# Fitting a nanobody to a DUF2969 protein

The surface this nanobody covers combines a strand near the target's N-terminus with a helix near its C-terminus. The target is a DUF2969 domain-containing protein from Enterococcaceae, possibly just one domain of it.

Target sequence: MKKNKDIEVRIEETKKTISGSTYDVTELYIGKKKIGEVLAYGPKEFQSFMDNEELGASKSLDLAIESIIRQWNLHE

Starting binder: EVQLVESGGGLVQPGRSLTLSCAASGFTVRNGYMGWYRQAPGKQRELVAAIGLVMPEYADSVKGRFTISRDNAKNSIYLQMNSLRPEDTALYYCAAFVFGKMRFYWGQGTQVTVSS

Predicted structure:
Amino acid sequence: MKKNKDIEVRIEETKKTISGSTYDVTELYIGKKKIGEVLAYGPKEFQSFMDNEELGASKSLDLAIESIIRQWNLHE
Amino acid sequence: EVQLVESGGGLVQPGRSLTLSCAASGFTVRNGYMGWYRQAPGKQRELVAAIGLVMPEYADSVKGRFTISRDNAKNSIYLQMNSLRPEDTALYYCAAFVFGKMRFYWGQGTQVTVSS
């Protein structure tokens, strides 16, 4: 029987330069494993990635994070 | 302090309905990705239904019979379970991912038993 426990998702904020433009990146981790990241293209334009593949665009950081959490939760 | 408190479980006959409730405190349910999970004896825990900032999601085995909903005024989520079957017998857990805390939280569970 699996124990139910609280699981922390840790974030790391960094930057990426793509074709001369620098974007804010929010990386998501559980322990040492990176489970996804979000690139901020604008104040209402966020792109989620998991395993270096696009999951979709969102109008807020919380929506972008949810898309990664939803995908991770479905495949764990 | 985040807390999730389930209620509404019980013993019911096949074909009947139950509504499970999960009262949240320490965060606003509008700001969480929440769901119901269940675990039957001898089986792995499974997602039953989830609700967040997008459309609700359901396990195939409950589609058309169960409905998840959120009441922001009562800071609660619900699981309406219709046409209950013996295989729905399980301990049902409420769980939440709380964005402001970046952490999953779990309730203690409520037992649902479907039997003649």
């Amino acid at each position: 029987m699996k124990k139910n426990k609280d699981i922390e998702v840790r974030i790391e904020e960094t930057k990426k330069t793509i074709s001369g433009s620098t974007y804010d990146v929010t990386e998501l981790y559980i322990g040492k494993k990176k489970i996804g990241e979000v690139l901020a293209y604008g104040p209402k334009e966020f792109q989620s990635f998991m395993d270096n593949e696009e999951l979709g665009a969102s109008k807020s950081l919380d929506l972008a994070i949810e898309s990664i959490i939803r995908q991770w939760n479905l495949h764990e | 302090e985040v807390q999730l408190v389930e209620s509404g479980g019980g013993l019911v006959q096949p074909g009947r309905s139950l509504t499970l409730s999960c009262a949240a405190s320490g965060f606003t349910v509008r700001n969480g990705y929440m769901g119901w999970y269940r675990q039957a004896p001898g089986k792995q825990r499974e997602l039953v239904a989830a609700i967040g900032l997008v459309m609700p999601e359901y396990a195939d085995s409950v589609k058309g019979r169960f409905t998840i909903s959120r009441d922001n005024a009562k800071n609660s989520i619900y699981l309406q379970m219709n046409s209950l079957r013996p295989e729905d017998t399980a301990l049902y857990y409420c769980a939440a991912f709380v964005f402001g805390k970046m952490r999953f939280y779990w309730g203690q569970g409520t037992q649902v038993t479907v039997s003649s």

Numbering runs sequentially along each chain, without an antibody scheme. At the start, the binder's CDR3 pairs backbone to backbone with target I7 and V9, while CDR1 and CDR2 rest against the target helix around E66 and R70. All structures and binding effects here are computed, not measured.

Each step starts from the best design so far, and every swap is in the binder.

## Step 1

Q: Up, down, or flat: predicted binding after L53R + F97W + F104Y?

A: Down. Binder L53 lies against target D62, L63 and E66, while both phenylalanines cover target V9 and I69. Larger or more polar replacements may fit poorly, but the variant has no reliable pose to confirm this.

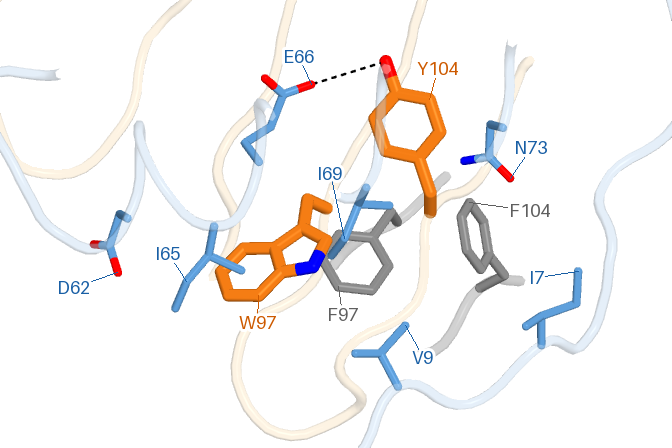
F104Y and F97W near target I7, V9 and I69, with old side chains gray, new ones orange and target residues blue. Only one of the repeated predictions is pictured each time, with dashes for its possible hydrogen bonds; some don't hold up in repeat predictions, and the text doesn't count them.

## Step 2

Q: Should E57T be considered a predicted gain-of-binding variant?

A: No, predicted binding is about the same. In CDR2, E57 forms a salt bridge with target R70, which the shorter, neutral threonine only grazes. That bridge appears dispensable here. The starting design stays.

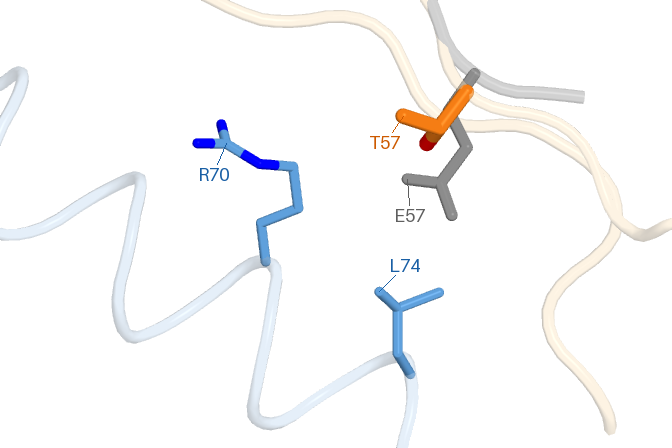
E57T beside target R70 and L74.

## Step 3

Q: Statement: V54E + F104V would impair predicted recognition of the target. True?

A: Not true; predicted recognition improves, and both swaps carry forward. In CDR2, E54 settles against target L63, which valine hardly reached. In CDR3, V104 keeps the backbone hydrogen bond to target I7 but gives up the ring's packing against target I7, V9, I69 and W72.

Binder Y37 and F97 gain packing on target N73 and I65, respectively, while binder R103 loses its salt bridge to target E8. This mixed exchange does not single out either swap.

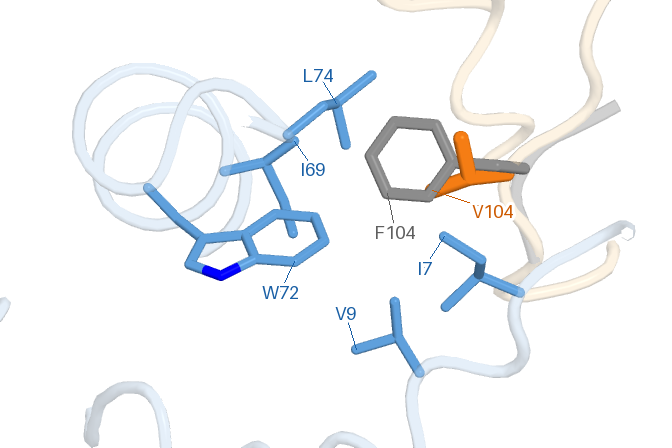
F104V among target I7, V9, I69 and W72.

## Step 4

Q: Could you help me understand how G52Y + L53R + R103F + V104W affects recognition?

A: Predicted recognition suffers. Binder G52 and L53 sit by target E66, and binder R103 and V104 follow the target strand. Large rings at 52 and 104 may crowd the interface, and F103 removes a positive charge near target E8, though the new arrangement is uncertain.

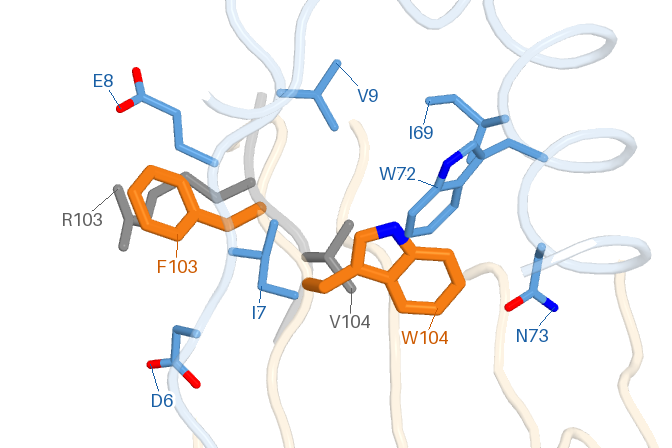
V104W and R103F near target D6, I7, E8 and W72.

## Step 5

Q: Up, down, or flat: modelled binding after G52Y + E54Y + E57Y + M102Y?

A: Far down, with no dependable pose. The tyrosines replace CDR2 residues facing target L63, E66 and R70, along with a flexible CDR3 methionine lying on target V9 and I11. So much rigid bulk may be hard to accommodate.

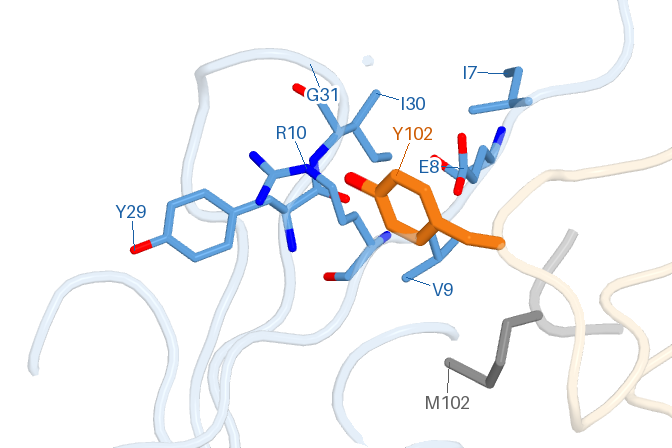
M102Y, overlaid on the earlier pose, near target I7, E8, V9 and R10.

## Step 6

Q: Is N31T + Y33D + R103T expected to gain binding?

A: No, it loses heavily in the prediction. In CDR1, N31 has no steady contact, but Y33 covers target E66, I69 and R70. Binder R103 leans on target E8. Side chains shorten against both helix and strand, and without a trustworthy pose their effects cannot be separated.

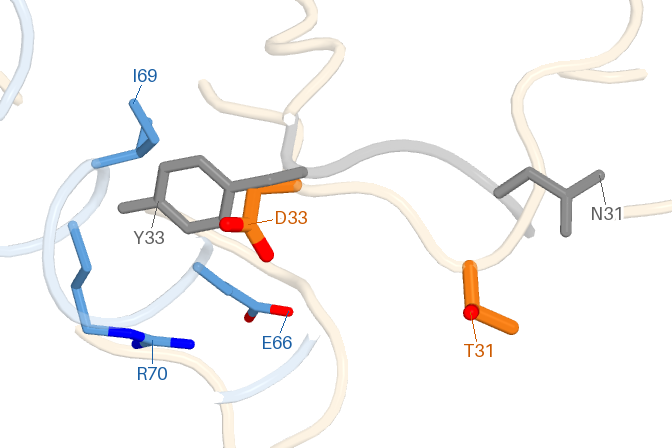
Y33D and N31T, overlaid on the earlier pose, with target E66, I69 and R70.

## Step 7

Q: Statement: Y33E + M55Y + E57N would impair modelled recognition. True?

A: True, modelled recognition is impaired. The binder gives up the Y33 ring against the helix and the E57 charge paired with target R70, while M55 has no lasting contact to lose. The variant cannot be placed reliably, so the cause stays open.

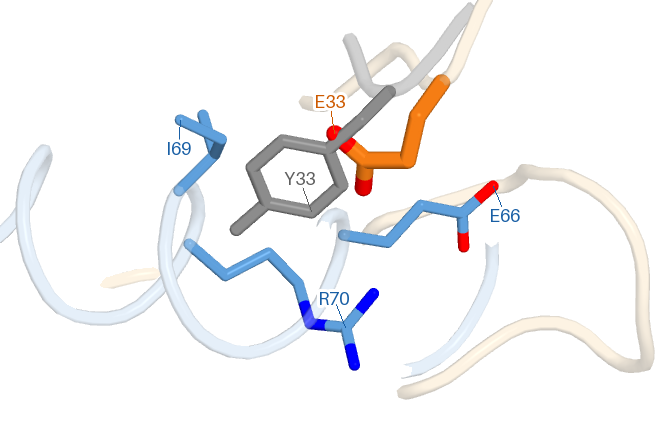
Y33E beside target E66, I69 and R70.

## Step 8

Q: What does Y33D + R103T do to recognition of the target?

A: Predicted recognition suffers badly, and no convincing pose emerges. This repeats step 6 without N31T, so that swap is not needed for the drop. Losing the tyrosine on the helix, the arginine by target E8, or both could be responsible.

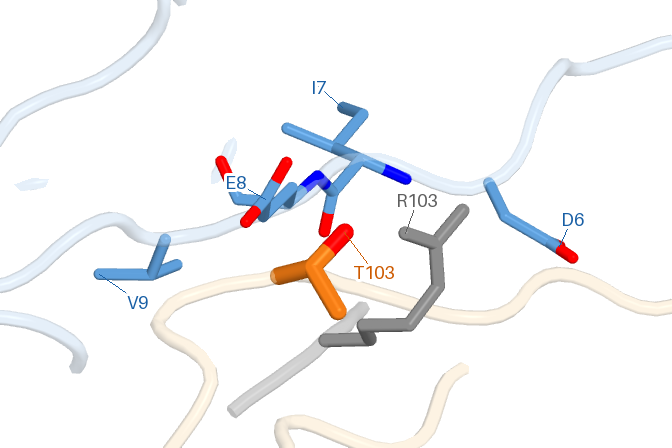
R103T, overlaid on the earlier pose, along target D6 to V9.

## Step 9

Q: Up, down, or flat: computed binding after Y33N + G52Y + E57Y + V104M?

A: Far down. Near target E66 and R70, the binder loses a ring and a salt-bridging acid and adds bulk elsewhere. Its side chain by target I7 also lengthens. Every variant with G52Y fares worse, which hints at crowding, but that swap never comes alone and the poses are unresolved.

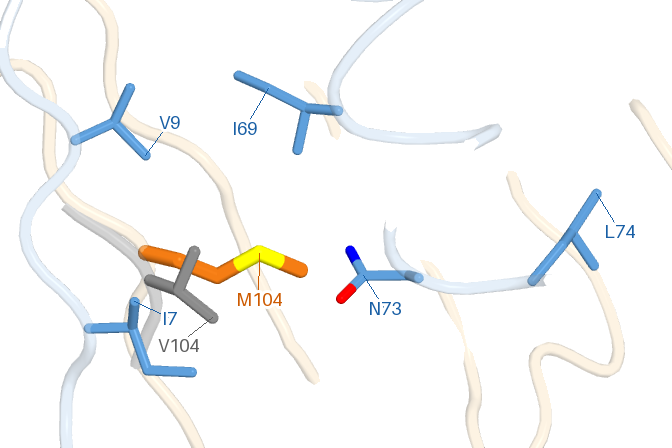
V104M near target I7, V9, I69 and N73.

## Step 10

Q: Should L53H + E54K + A95F + F99Y count as a predicted gain in binding?

A: No, predicted binding falls steeply. Binder L53, E54 and F99 together cover target D62, L63, I65 and E66, while binder A95 makes no steady contact. Added polarity, a reversed charge or extra bulk could each disturb this packing, and the pose is too uncertain to say which.

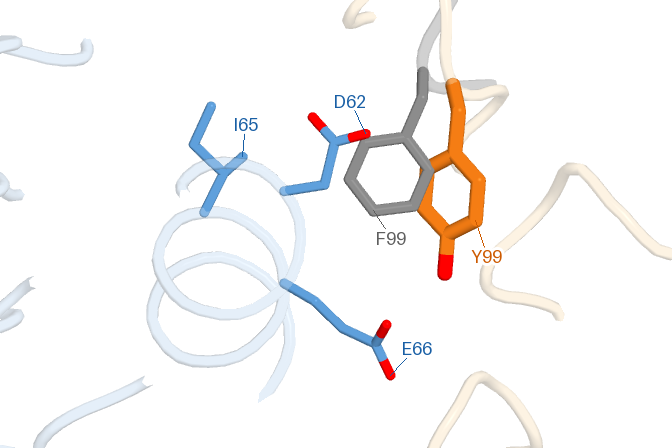
F99Y, overlaid on the earlier pose, by target D62, I65 and E66.

## Step 11

Q: Statement: Y33D + E57T + K101T would weaken predicted recognition. True?

A: Not true; predicted recognition improves, and all three swaps are kept. Binder D33 trades the tyrosine's broad packing for a salt bridge with target R70, despite lying against the like-charged target E66. Binder T57 hydrogen-bonds to that same arginine, and position 101 has no steady contact before or after.

Binder A50 also meets target R70, while binder R45 and W106 engage target N73. Moving the acid from 57 to 33 may suit this surface, and the result casts suspicion on R103T in steps 6 and 8.

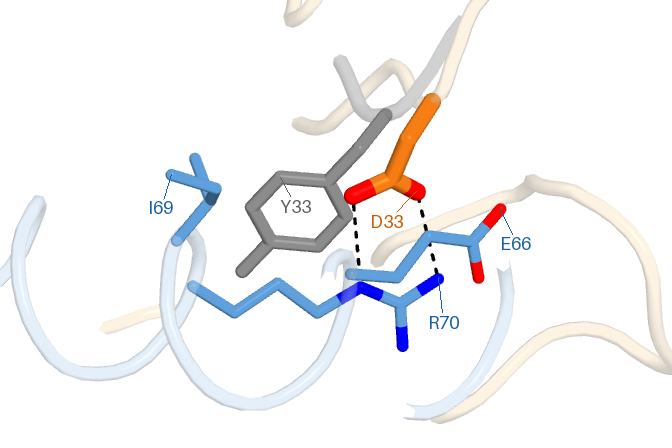
Y33D beside target E66, I69 and R70.

## Step 12

Q: Can you explain the effect of G32A + R103T + V104Q on recognition?

A: Predicted recognition suffers, and the binder sits differently. Binder T103 hydrogen-bonds to target D6, where arginine lay along target I7 and E8. Binder Q104 bonds to target N73, but the backbone partner at this position shifts from target I7 to K5, suggesting that the strand pairing slips. Binder position 32 still makes no steady contact.

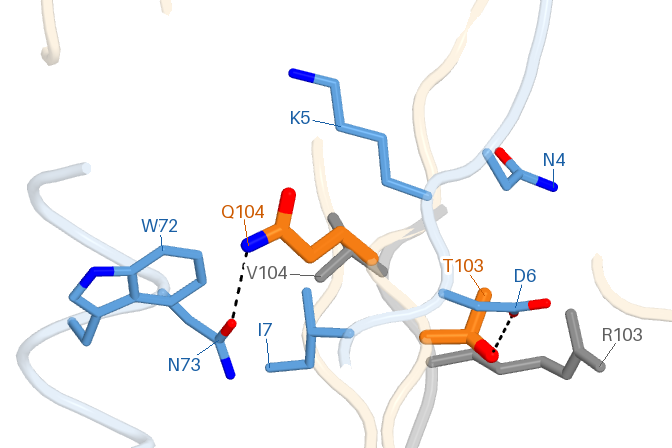
V104Q and R103T near target K5, D6, I7 and N73, with the old binder overlaid on the new pose.

## Step 13

Q: Up, down, or flat: predicted binding after G32A alone?

A: Up, and A32 joins the best design so far. Contacts do not explain it: neither residue steadily touches the target, and binder F99 loses its packing against target I65. Alanine is less flexible than glycine and may steady CDR1 beside D33.

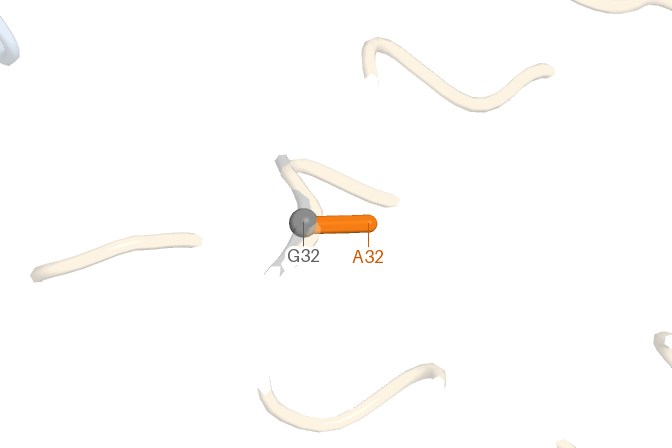
G32A, with no target residue near enough to draw.

## Step 14

Q: Should R103T alone be considered a modelled gain-of-binding variant?

A: No, modelled binding drops sharply, leaving no reliable pose. Binder R103 now stretches along target D6, I7 and E8 and forms salt bridges with the acids. Threonine has neither its reach nor its charge. This isolated swap suggests that a long, positive side chain anchors CDR3 to the acidic strand.

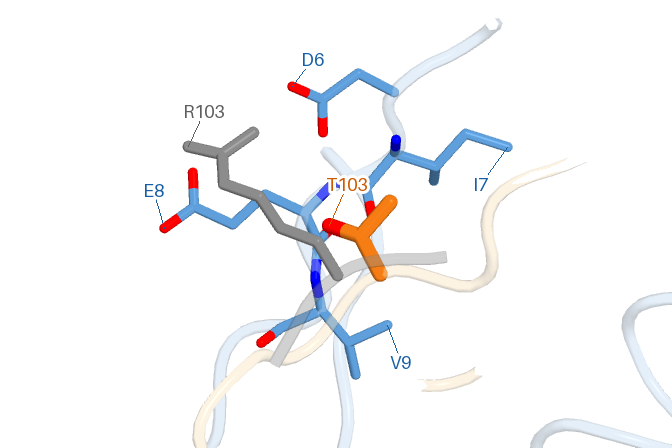
R103T, overlaid on the earlier pose, by target D6, I7 and E8.

## Step 15

Q: Statement: A50G + F97Y + R103I + Y105K would impair computed recognition. True?

A: True, and severely. Binder A50 touches target R70, binder F97 covers the nonpolar target V9, I65 and I69, and binder Y105 rests on target D6. Losing the R103 salt bridges may be enough to explain the fall, but all these contacts are at risk and the new pose is unclear.

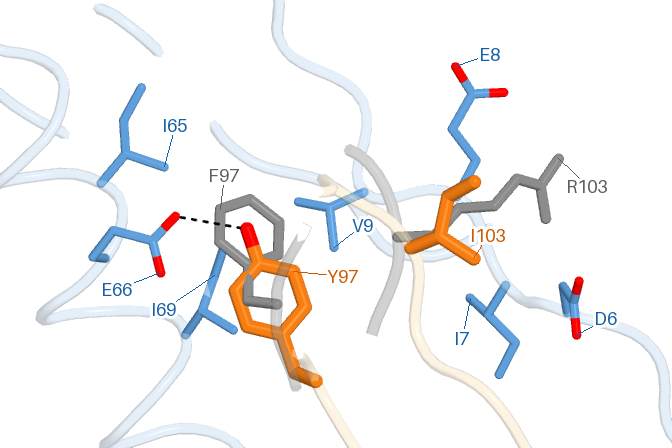
F97Y and R103I near target D6, E8, V9, I65 and I69.

## Step 16

Q: How does N31T + M55G + T57Q + V104Q change recognition of the target?

A: Predicted recognition improves, and all four swaps carry forward. Binder Q104 keeps the backbone bond to target I7 and adds packing and a hydrogen bond with target N73, a natural partner for an amide. Binder Q57 preserves the hydrogen bond to target R70, and binder positions 31 and 55 remain without steady contacts.

Binder A50 and R103 lose packing on target R70 and I7, respectively. Q104, now alongside R103 unlike in step 12, is a plausible contributor, but it is not tested alone.

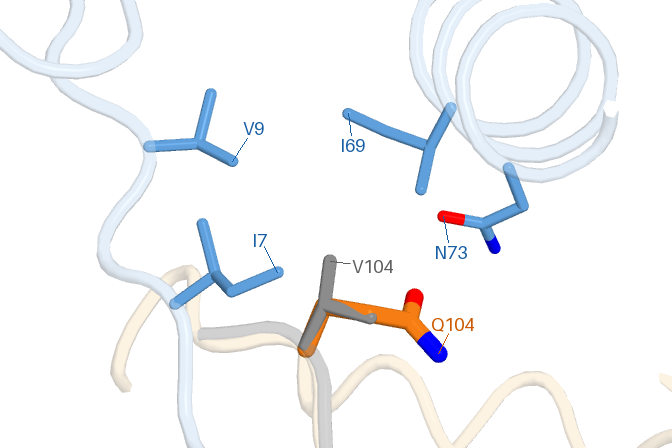
V104Q among target I7, V9, I69 and N73.

## Step 17

Q: Up, down, or flat: expected binding after G52A + F97N + F99Y + Y105H?

A: Far down. Small, polar N97 probably cannot replace the ring covering target V9, I65 and I69. However, the other swaps alter residues by target D6, D62 and E66, and no dependable pose separates their effects.

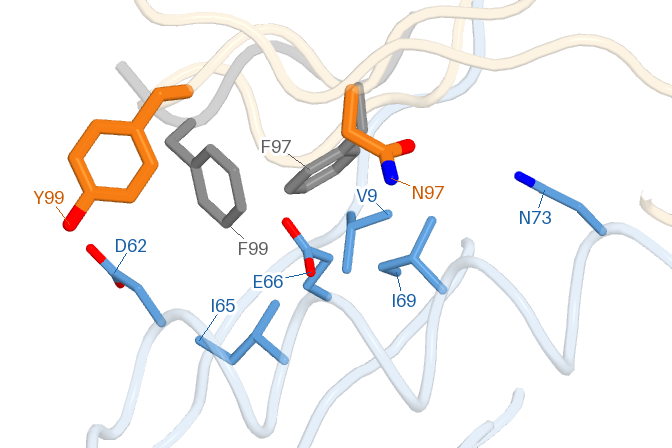
F99Y and F97N, overlaid on the earlier pose, near target V9, D62, I65 and I69.

## Step 18

Q: Is R30S + D33Y + Q57E + R103T predicted to gain binding?

A: No, it shows a large predicted loss. The salt bridge to target R70 moves from binder position 33 back to 57, and binder position 30 stays out of steady contact. Binder T103 lies along target D6 and E8 but cannot pair with their charges, a likely cost given step 14. Framework contacts with target N4, N73 and L74 are also lost, although binder F99 regains target I65.

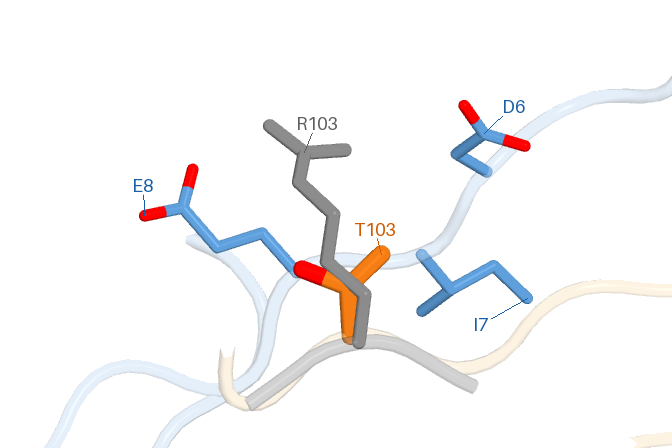
R103T along target D6, I7 and E8.

## Step 19

Q: Statement: L53N + E54I + Y105K would harm predicted recognition. True?

A: True, predicted recognition is greatly impaired. Binder L53 and E54 both lean on target L63, and binder Y105 on target D6. Asparagine may cover leucine poorly, and offering lysine to the acid does not rescue the set. With the pose uncertain, no single swap can be blamed.

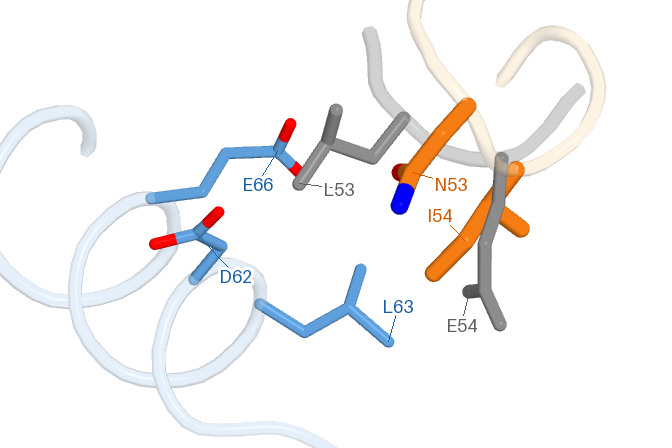
L53N and E54I, overlaid on the earlier pose, by target D62, L63 and E66.

## What this target wants from a binder

The best design overall comes from step 16. Its predicted binding is far better than the start's, and its interface is modelled with confidence. It carries N31T + G32A + Y33D + V54E + M55G + E57Q + K101T + F104Q.

Final binder: EVQLVESGGGLVQPGRSLTLSCAASGFTVRTADMGWYRQAPGKQRELVAAIGLEGPQYADSVKGRFTISRDNAKNSIYLQMNSLRPEDTALYYCAAFVFGTMRQYWGQGTQVTVSS

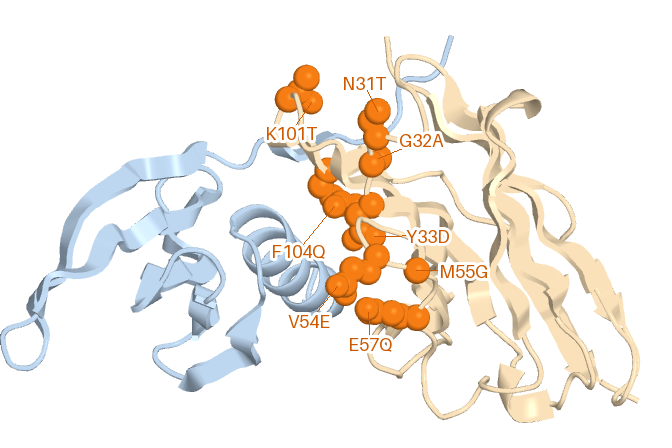
The final complex, with the target pale blue, the binder pale orange and side chains that differ from the start as orange spheres.

Along the strand, the predictions favor backbone pairing of binder M102 and Q104 with target V9 and I7, and a long, positive R103 facing target D6 and E8. Position 104 needs no ring, and glutamine there can reach target N73.

Along the helix, they favor nonpolar binder F97 over target V9, I65 and I69, with binder L53, E54 and F99 covering target D62, L63 and E66. Target R70 is well served by an acid at binder position 33 and a neutral hydrogen-bonding residue at 57. Alanine at 32 appears to help indirectly, and framework Y37, R45 and W106 complete the contact around target N73.

The clearest thing to avoid is replacing R103, since every variant that does so has worse predicted binding. The predictions also disfavor bulk at 52, more polar residues at 53, 97 and 99, and replacing Y105, though those cautions rest only on combined swaps.